Substitutions in a nanobody against a Drosophila cubilin CUB domain

A tryptophan on a strand of the target, a CUB domain from the Drosophila melanogaster cubilin homolog, lies where the nanobody's CDR1 and CDR2 loops come together. CDR3 covers the neighboring strands and loops, and the framework adds contacts of its own. All structures here are computed, and each change in binding is a prediction rather than a measurement.

Target sequence: CGGIISRTSMVESPVQHTDNTLPPGSDCYWNLTAPAGYKFNIKFLFIDFEANSNCAYDGVEVFSGPIPDERYRWGRFCGRINEDLPLISIPQERGIIHSFSDDRDPSRGFRALVRVM

Starting nanobody: QVQLQESGGGLVQAGGSLRLSCAASGSTSRIDSMGWYRQAPGKEREQVAGIASGGGTAYADSVKGRFTISRDNDTVYLQMNSLKPEDTAVYYCAALLTYSGSDISYFRYWGQGTQVTVSS

Co-folded model of the target and the binder:
């Protein structure tokens, strides 16, 4: 799961075909990579992970820059968000979307439109 | 809940400087990042600078080298140097919070905005 995102595209959780839920122990990284002068907007279309304090075990998070380091964490989300969904700006040409879940999570994960601008 | 109070806008000549401040209060320990956005008339709002709670910063190319974002406790500053007429806009502070769906009603909070006008 994961990959390199270098053009405007849909990014979404890989889900099990049988019930459209996250597979056990998901841990996926999308590297947002564009030439100098470009930036990203990430518009989440839904977020559906098991809710927990601080989103420690399940969620999706966004980093600005090429390293998934807490120093650069722009936002972190879990629970079920169907309204007022996040729009995350990354004002530079490198970013990371990271999704994670524990051994069993019957949730749908996420879907986001990543715009390269 | 988080409240954001901006200050420091105004009128300045091209080549001048301004320093914007944004004081955050409330549940500030849940803030993942804060940033400055701007919106000129007839334009879309754009992020010009951001700072993560861990200290990492990022800048739009249009302001890189001229603007500096910094943080002191729950106050975030935007030092704007070498201002150009193109920098004229309403500047907004924003904060993004970790959202768990059960503890926080909103994941993003905005300030009221402060006008920056750069005359030539």
């Amino acid at each position: 799961c994961g990959g390199i995102i270098s053009r405007t595209s849909m990014v979404e959780s890989p889900v099990q075909h049988t019930d459209n839920t996250l597979p056990p122990g998901s841990d996926c990284y999308w590297n947002l990579t564009a030439p100098a002068g470009y930036k990203f907007n990430i518009k989440f279309l839904f977020i559906d992970f098991e809710a927990n304090s601080n989103c420690a075990y399940d969620g999706v998070e966004v980093f600005s820059g090429p390293i998934p380091d807490e120093r650069y964490r722009w936002g972190r989300f879990c629970g079920r968000i169907n309204e007022d969904l996040p729009l995350i700006s990354i004002p530079q040409e490198r970013g990371i979307i990271h999704s994670f879940s524990d051994d069993r999570d019957p949730s749908r994960g996420f879907r986001a439109l990543v715009r390269v601008m | 809940q988080v409240q954001l109070q901006e200050s420091g806008g105004g009128l300045v000549q091209a080549g001048g400087s301004l320093r914007l401040s944004c004081a955050a209060s409330g549940s500030t320990s849940r803030i993942d990042s804060m940033g400055w956005y701007r919106q000129a008339p007839g334009k879309e709002r754009e992020q010009v600078a951001g700072i993560a709670s861990g200290g990492g910063t990022a800048y739009a190319d249009s302001v890189k080298g001229r603007f500096t974002i910094s943080r002191d406790n729950d106050t975030v500053y935007l030092q704007m140097n070498s201002l150009k007429p193109e920098d004229t806009a309403v500047y907004y502070c924003a904060a993004l919070l970790t959202y768990s769906g059960s503890d926080i009603s909103y994941f993003r909070y905005w300030g009221q905005g402060t006008q920056v006008t750069v005359s030539s």

Numbering runs sequentially along each chain and follows no antibody scheme, which makes that tryptophan target W74. Every substitution is made in the binder, and each trial is compared with the parent, the best design so far.

Trial 1 makes G50P and Y59D in CDR2. Binder G50 only grazes target W74, and Y59 brushes target P91 and Q92. The variant is predicted to bind much worse, and no reliable pose emerges. Proline may distort the backbone leading into CDR2, though its effect cannot be separated from the loss of the tyrosine.

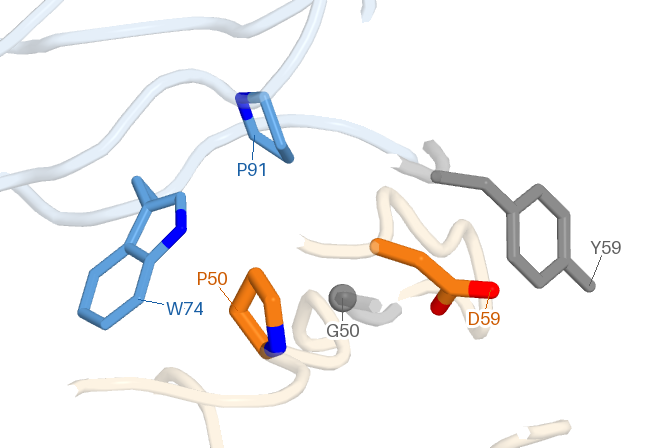
G50P and Y59D near target W74 and P91, with old side chains in gray, new ones in orange and target residues in blue. Here and below, any dashes link polar atoms that lie close in one sampled model; the text follows the consensus of the predictions, so the two can differ.

Trial 2 combines S33N in CDR1 with T98D in CDR3. Binder S33 rests against target W74 and hydrogen-bonds to its backbone, while T98 lies against target N54, C55 and R76. The predicted effect is negative. The new contacts are uncertain, but one possibility is that a charged aspartate is costly to bury where threonine fits.

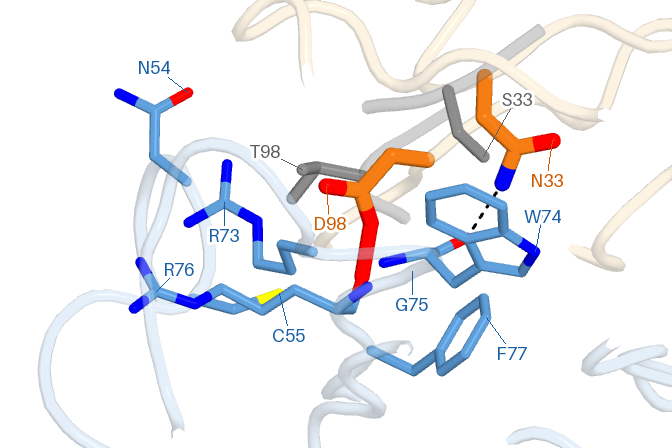
T98D and S33N with target N54, C55 and the stretch from R73 to F77.

Trial 3 pairs I51F in CDR2 with F107L in CDR3. Binder I51 hardly reaches target W74, whereas F107 sits on target F77, D84, L85 and P86. Together they are predicted to diminish binding greatly. The variant cannot be placed with confidence. Leucine may cover this largely nonpolar patch less well than a ring, or the added bulk at 51 may disturb the nanobody itself.

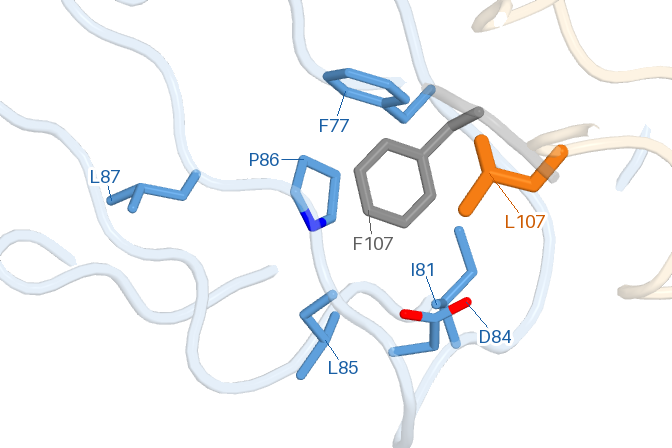
F107L among target F77, I81, D84, L85, P86 and L87.

Trial 4 introduces A52V and D103E. In CDR2, A52 is tucked against target Y72 and W74, while D103 in CDR3 has no lasting contact with the target. The predicted effect is strongly negative, with no dependable pose. Valine is the likelier cause, since a branched side chain could crowd the aromatic residues, but it is not tested alone.

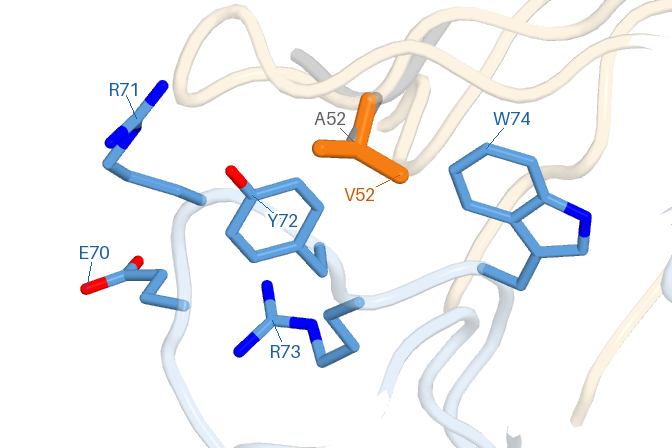
A52V, overlaid on the parent's pose, beside target residues E70 to W74.

Trial 5 joins I51F to L96A. Binder I51 is at the fringe of target W74, and L96 in CDR3 leans on target I88. This pair is predicted to bind far worse, and its placement is unresolved. Alanine would probably give up a hydrophobic contact, although I51F, shared with trial 3, could account for both results.

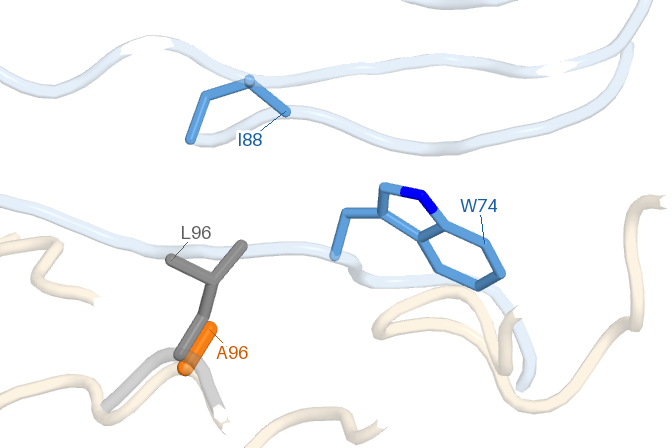
L96A, overlaid on the parent's pose, with target W74 and I88.

Trial 6 makes the single substitution A58N, at a CDR2 alanine nestled against target W74, P91 and Q92. It is predicted to diminish binding. No trustworthy model shows where the asparagine goes, but a larger, polar side chain plausibly fits poorly where a methyl group meets tryptophan and proline rings.

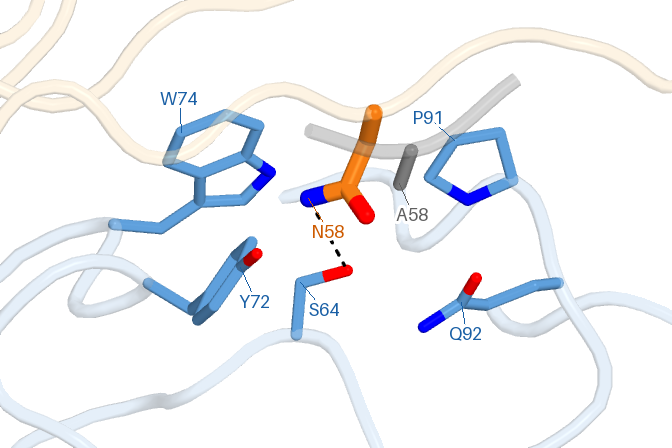
A58N with target S64, Y72, W74, P91 and Q92.

Trial 7 tests D32I in CDR1. Binder D32 forms a salt bridge with target R73, lies against G75 and hydrogen-bonds to the backbone of R76. The predicted effect is large and negative. Although the new pose is uncertain, isoleucine can supply neither the charge nor a side-chain hydrogen bond, which is the likely reason.

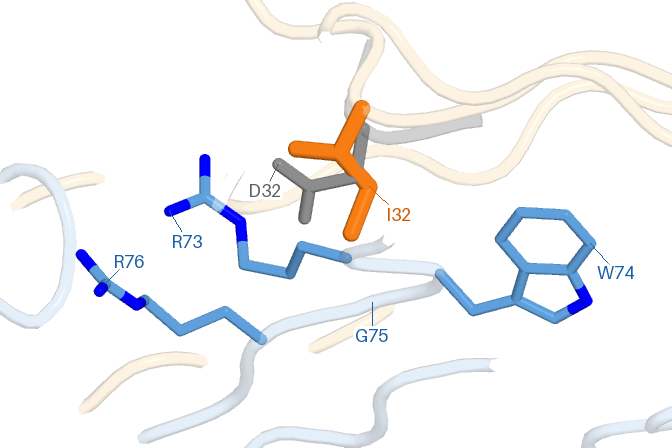
D32I, overlaid on the parent's pose, with target R73, W74, G75 and R76.

Trial 8 changes CDR1 with R30A and S33R. Binder R30 just reaches target N54, and S33 contacts target W74, including a hydrogen bond to its backbone. The variant is predicted to bind much worse and has no convincing pose. Arginine may be too long for position 33 and would bring positive charge near target R73, though R30A may also contribute.

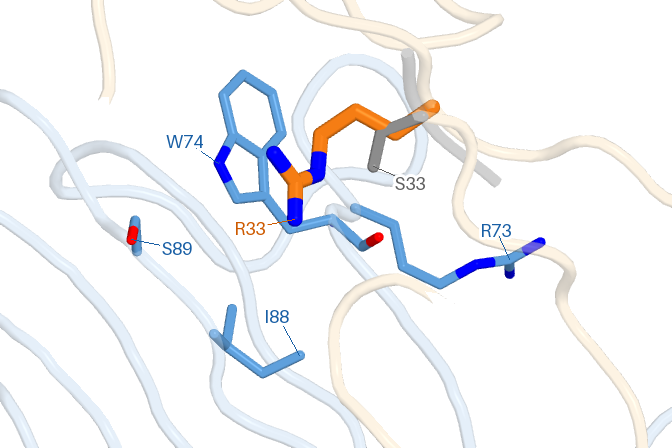
S33R, overlaid on the parent's pose, with target R73, W74, I88 and S89.

Trial 9 brings together G56A in CDR2 and S100F in CDR3. Binder G56 shares a backbone hydrogen bond with target R71, while S100 skims target A51, N52, C55, C78 and G79. They are predicted to diminish binding sharply, and the new contacts cannot be read. CDR2 may need glycine's backbone freedom, or the phenyl ring may lack room.

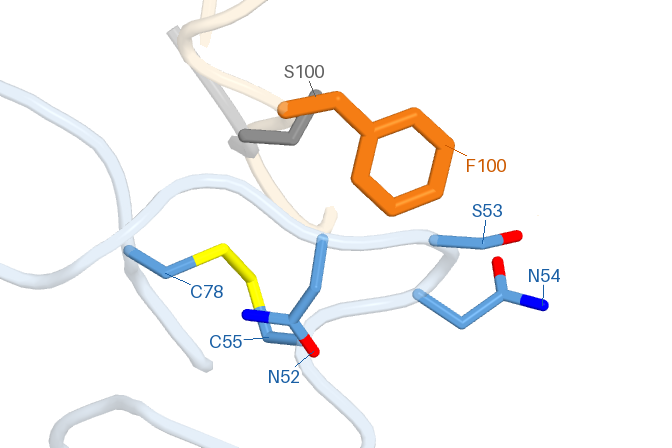
S100F next to target N52, S53, N54, C55 and C78.

Trial 10 makes G56M and Y99L. Binder G56 again starts from its bond to target R71. In CDR3, Y99 pairs its backbone with those of target R76 and C78 and rests on I81. The predicted effect is strongly negative, without a reliable pose. Losing the glycine, losing the aromatic surface, or both could be responsible.

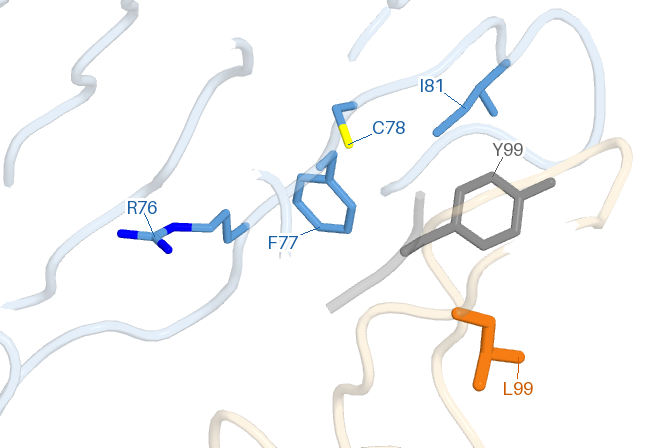
Y99L, overlaid on the parent's pose, with target R76, F77, C78 and I81.

Trial 11 tests G56W alone, at the same backbone contact with target R71. This variant is predicted to bind worse, and its arrangement on the target is unclear. Alanine, methionine and tryptophan here have all accompanied predicted losses, suggesting that the loop adopts a shape best suited to glycine.

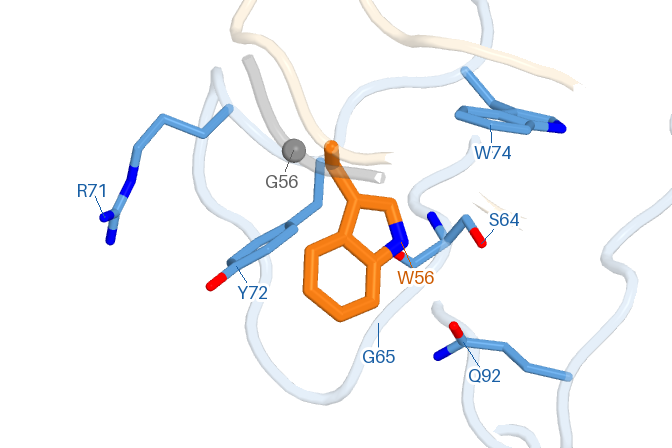
G56W with target S64, G65, R71, Y72, W74 and Q92.

Trial 12 combines G54N and Y99W. Binder G54 in CDR2 makes only glancing contact with target E70 and R71, while Y99 lies along target R76, C78 and I81. The pair is predicted to bind far worse, so the starting design remains the parent. No firm pose is available. Replacing glycine could strain the CDR2 turn, but this trial alone cannot separate the substitutions.

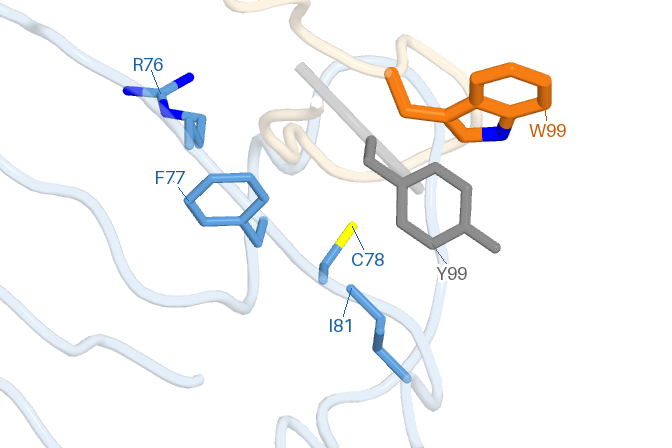
Y99W, overlaid on the parent's pose, with target R76, F77, C78 and I81.

Trial 13 makes Y99W by itself, replacing the tyrosine that rests on target I81 and bonds to the backbone of R76 and C78. It is predicted to boost binding and is carried forward. Binder W99 keeps the I81 contact and the R76 bond, though the C78 bond is absent from this model. The broader ring may cover I81 better. The result also points to G54N as the liability in trial 12.

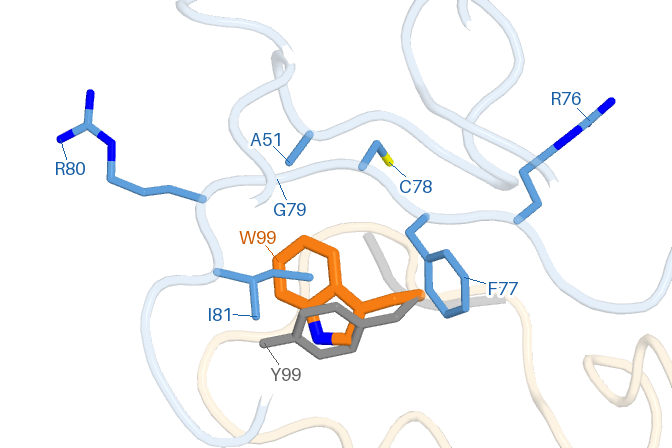
Y99W with target A51 and the stretch from R76 to I81.

Trial 14 adds S33N and R108Q. Binder S33 touches target W74 and bonds to its backbone, and R108 in CDR3 bonds to the backbone of target L87. The predicted effect is positive, and both substitutions join the parent. N33 stays against W74 without the hydrogen bond, while Q108 keeps the bond to L87. Elsewhere, binder Y37 meets target S89, binder Y106 meets target F77, and binder E44 forms a salt bridge with target R115. Binder D32 lets go of target G75 and R76, as binder A58 does of target Q92. The nanobody may have settled differently, but neither substitution can take sole credit. T98D now looks the likelier problem in trial 2.

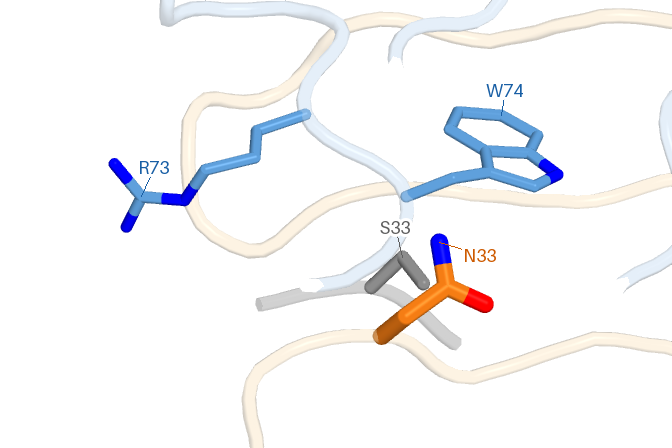
S33N beside target R73 and W74.

Trial 15 makes N33P and A52F. Both binder residues lie against target W74, and A52 also touches target Y72. The variant is predicted to bind much worse, and no credible pose results. Proline may bend CDR1 unfavorably, and phenylalanine may overfill position 52, as suspected for valine.

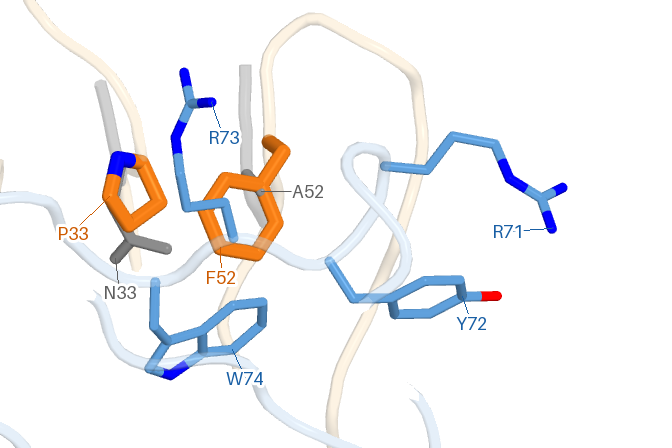
A52F and N33P, overlaid on the parent's pose, with target R71, Y72, R73 and W74.

Trial 16 pairs D32N with Y106L in CDR3. In this parent's model, D32 only brushes target R73 through R76, while Y106 spreads over target F77, I81, D84, L85 and P86 and bonds to the backbone of D84 and L85. The predicted effect is strongly negative, and the parent stands. N32 bonds to the backbone of target R73 and W74 and touches G75, while L106 retains only target D84. Binder W99 gains contact with target C78 and I81, and binder F107 with target F77, but binder D103 loses its backbone bond to target R80. Removing the charge near R73 may be the cost, consistent with D32I, though the smaller side chain at 106 could also matter.

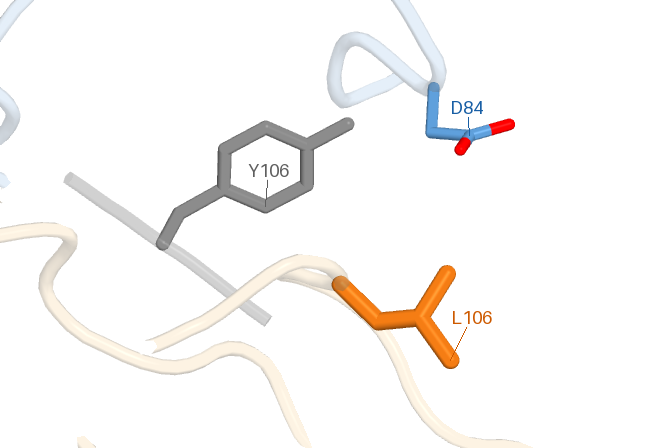
Y106L near target D84, with the parent overlaid on the new pose.

Trial 17 pairs S105G with Y106L. Binder S105 sits against target F77 and C78 and bonds to the C78 backbone, and Y106 covers target F77, I81 and D84 through P86. The variant is predicted to bind better and becomes the parent. Neither new residue keeps a steady hold on the target, and binder D103 and Q108 lose their bonds to target R80 and L87. However, binder D32 regains target G75 and R76, and binder T98 gains contact with target N54. The local losses do not explain the improvement, though a more flexible CDR3 may let other residues seat better. Since Y106L is tolerated here, D32N becomes the stronger suspect in trial 16.

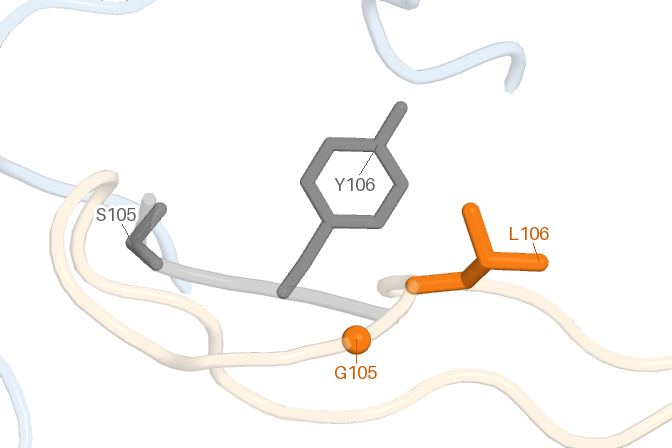
Y106L and S105G, with the parent overlaid on the new pose and no target residue near enough to draw.

Trial 18 makes N33V and Q108L. Binder N33 rests on target W74, and Q108 now scarcely reaches target L87. The pair is predicted to diminish binding and is not kept. V33 still touches W74 and L108 remains at the edge of L87, while binder L96 loses contact with target F77. Polar side chains may suit these positions better, but the contacts offer little explanation.

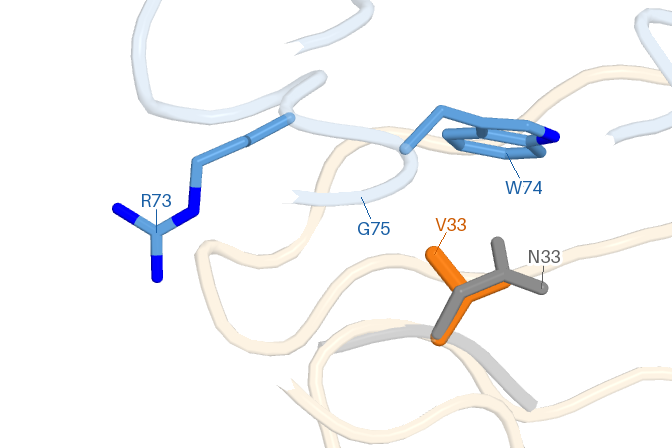
N33V beside target R73, W74 and G75.

The best design overall comes from trial 17 and carries S33N, Y99W, S105G, Y106L and R108Q. It is predicted to bind far better than the start, and its interface is modelled with moderate confidence.

Final nanobody: QVQLQESGGGLVQAGGSLRLSCAASGSTSRIDNMGWYRQAPGKEREQVAGIASGGGTAYADSVKGRFTISRDNDTVYLQMNSLKPEDTAVYYCAALLTWSGSDIGLFQYWGQGTQVTVSS

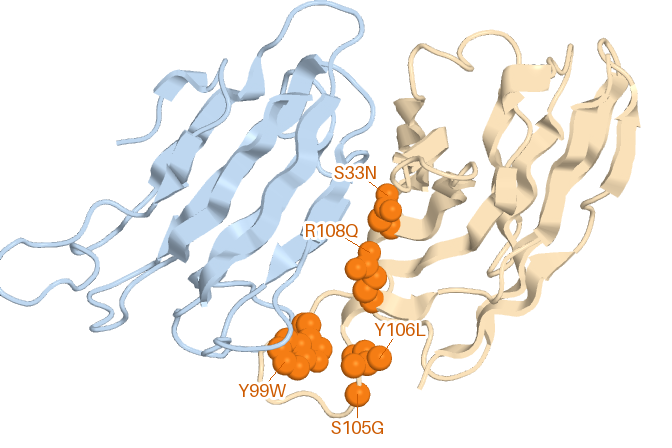
The whole final complex, with the target in pale blue, the binder in pale orange and side chains that differ from the start as orange spheres.

The predictions favor a binder that fits closely around target W74 and answers target R73 with a negative charge. That means aspartate at binder position 32, a modest polar residue such as asparagine at 33, alanine at 58 and probably 52, and glycine at 56 and probably 54. In the framework, binder E46 pairs with target K39, and binder Y37 and Q47 lie against target S89, although no trial tests these contacts.

In CDR3, the clearest preference is for tryptophan at 99, resting on target I81 with its backbone bonded to R76 and, in the final model, C78. Binder L96 and F107 supply hydrophobic contact around target F77, I88 and P86, and T98 fits against target N54, C55 and R76. These seem worth keeping, though each is changed only as part of a pair. Positions 105, 106 and 108 need not grip the target. The predictions argue against removing the charge at 32, adding bulk to the small CDR2 residues and, more tentatively, placing proline at 33 or 50, introducing charge at 33 or 98, or shrinking the hydrophobic side chains at 96, 99 and 107.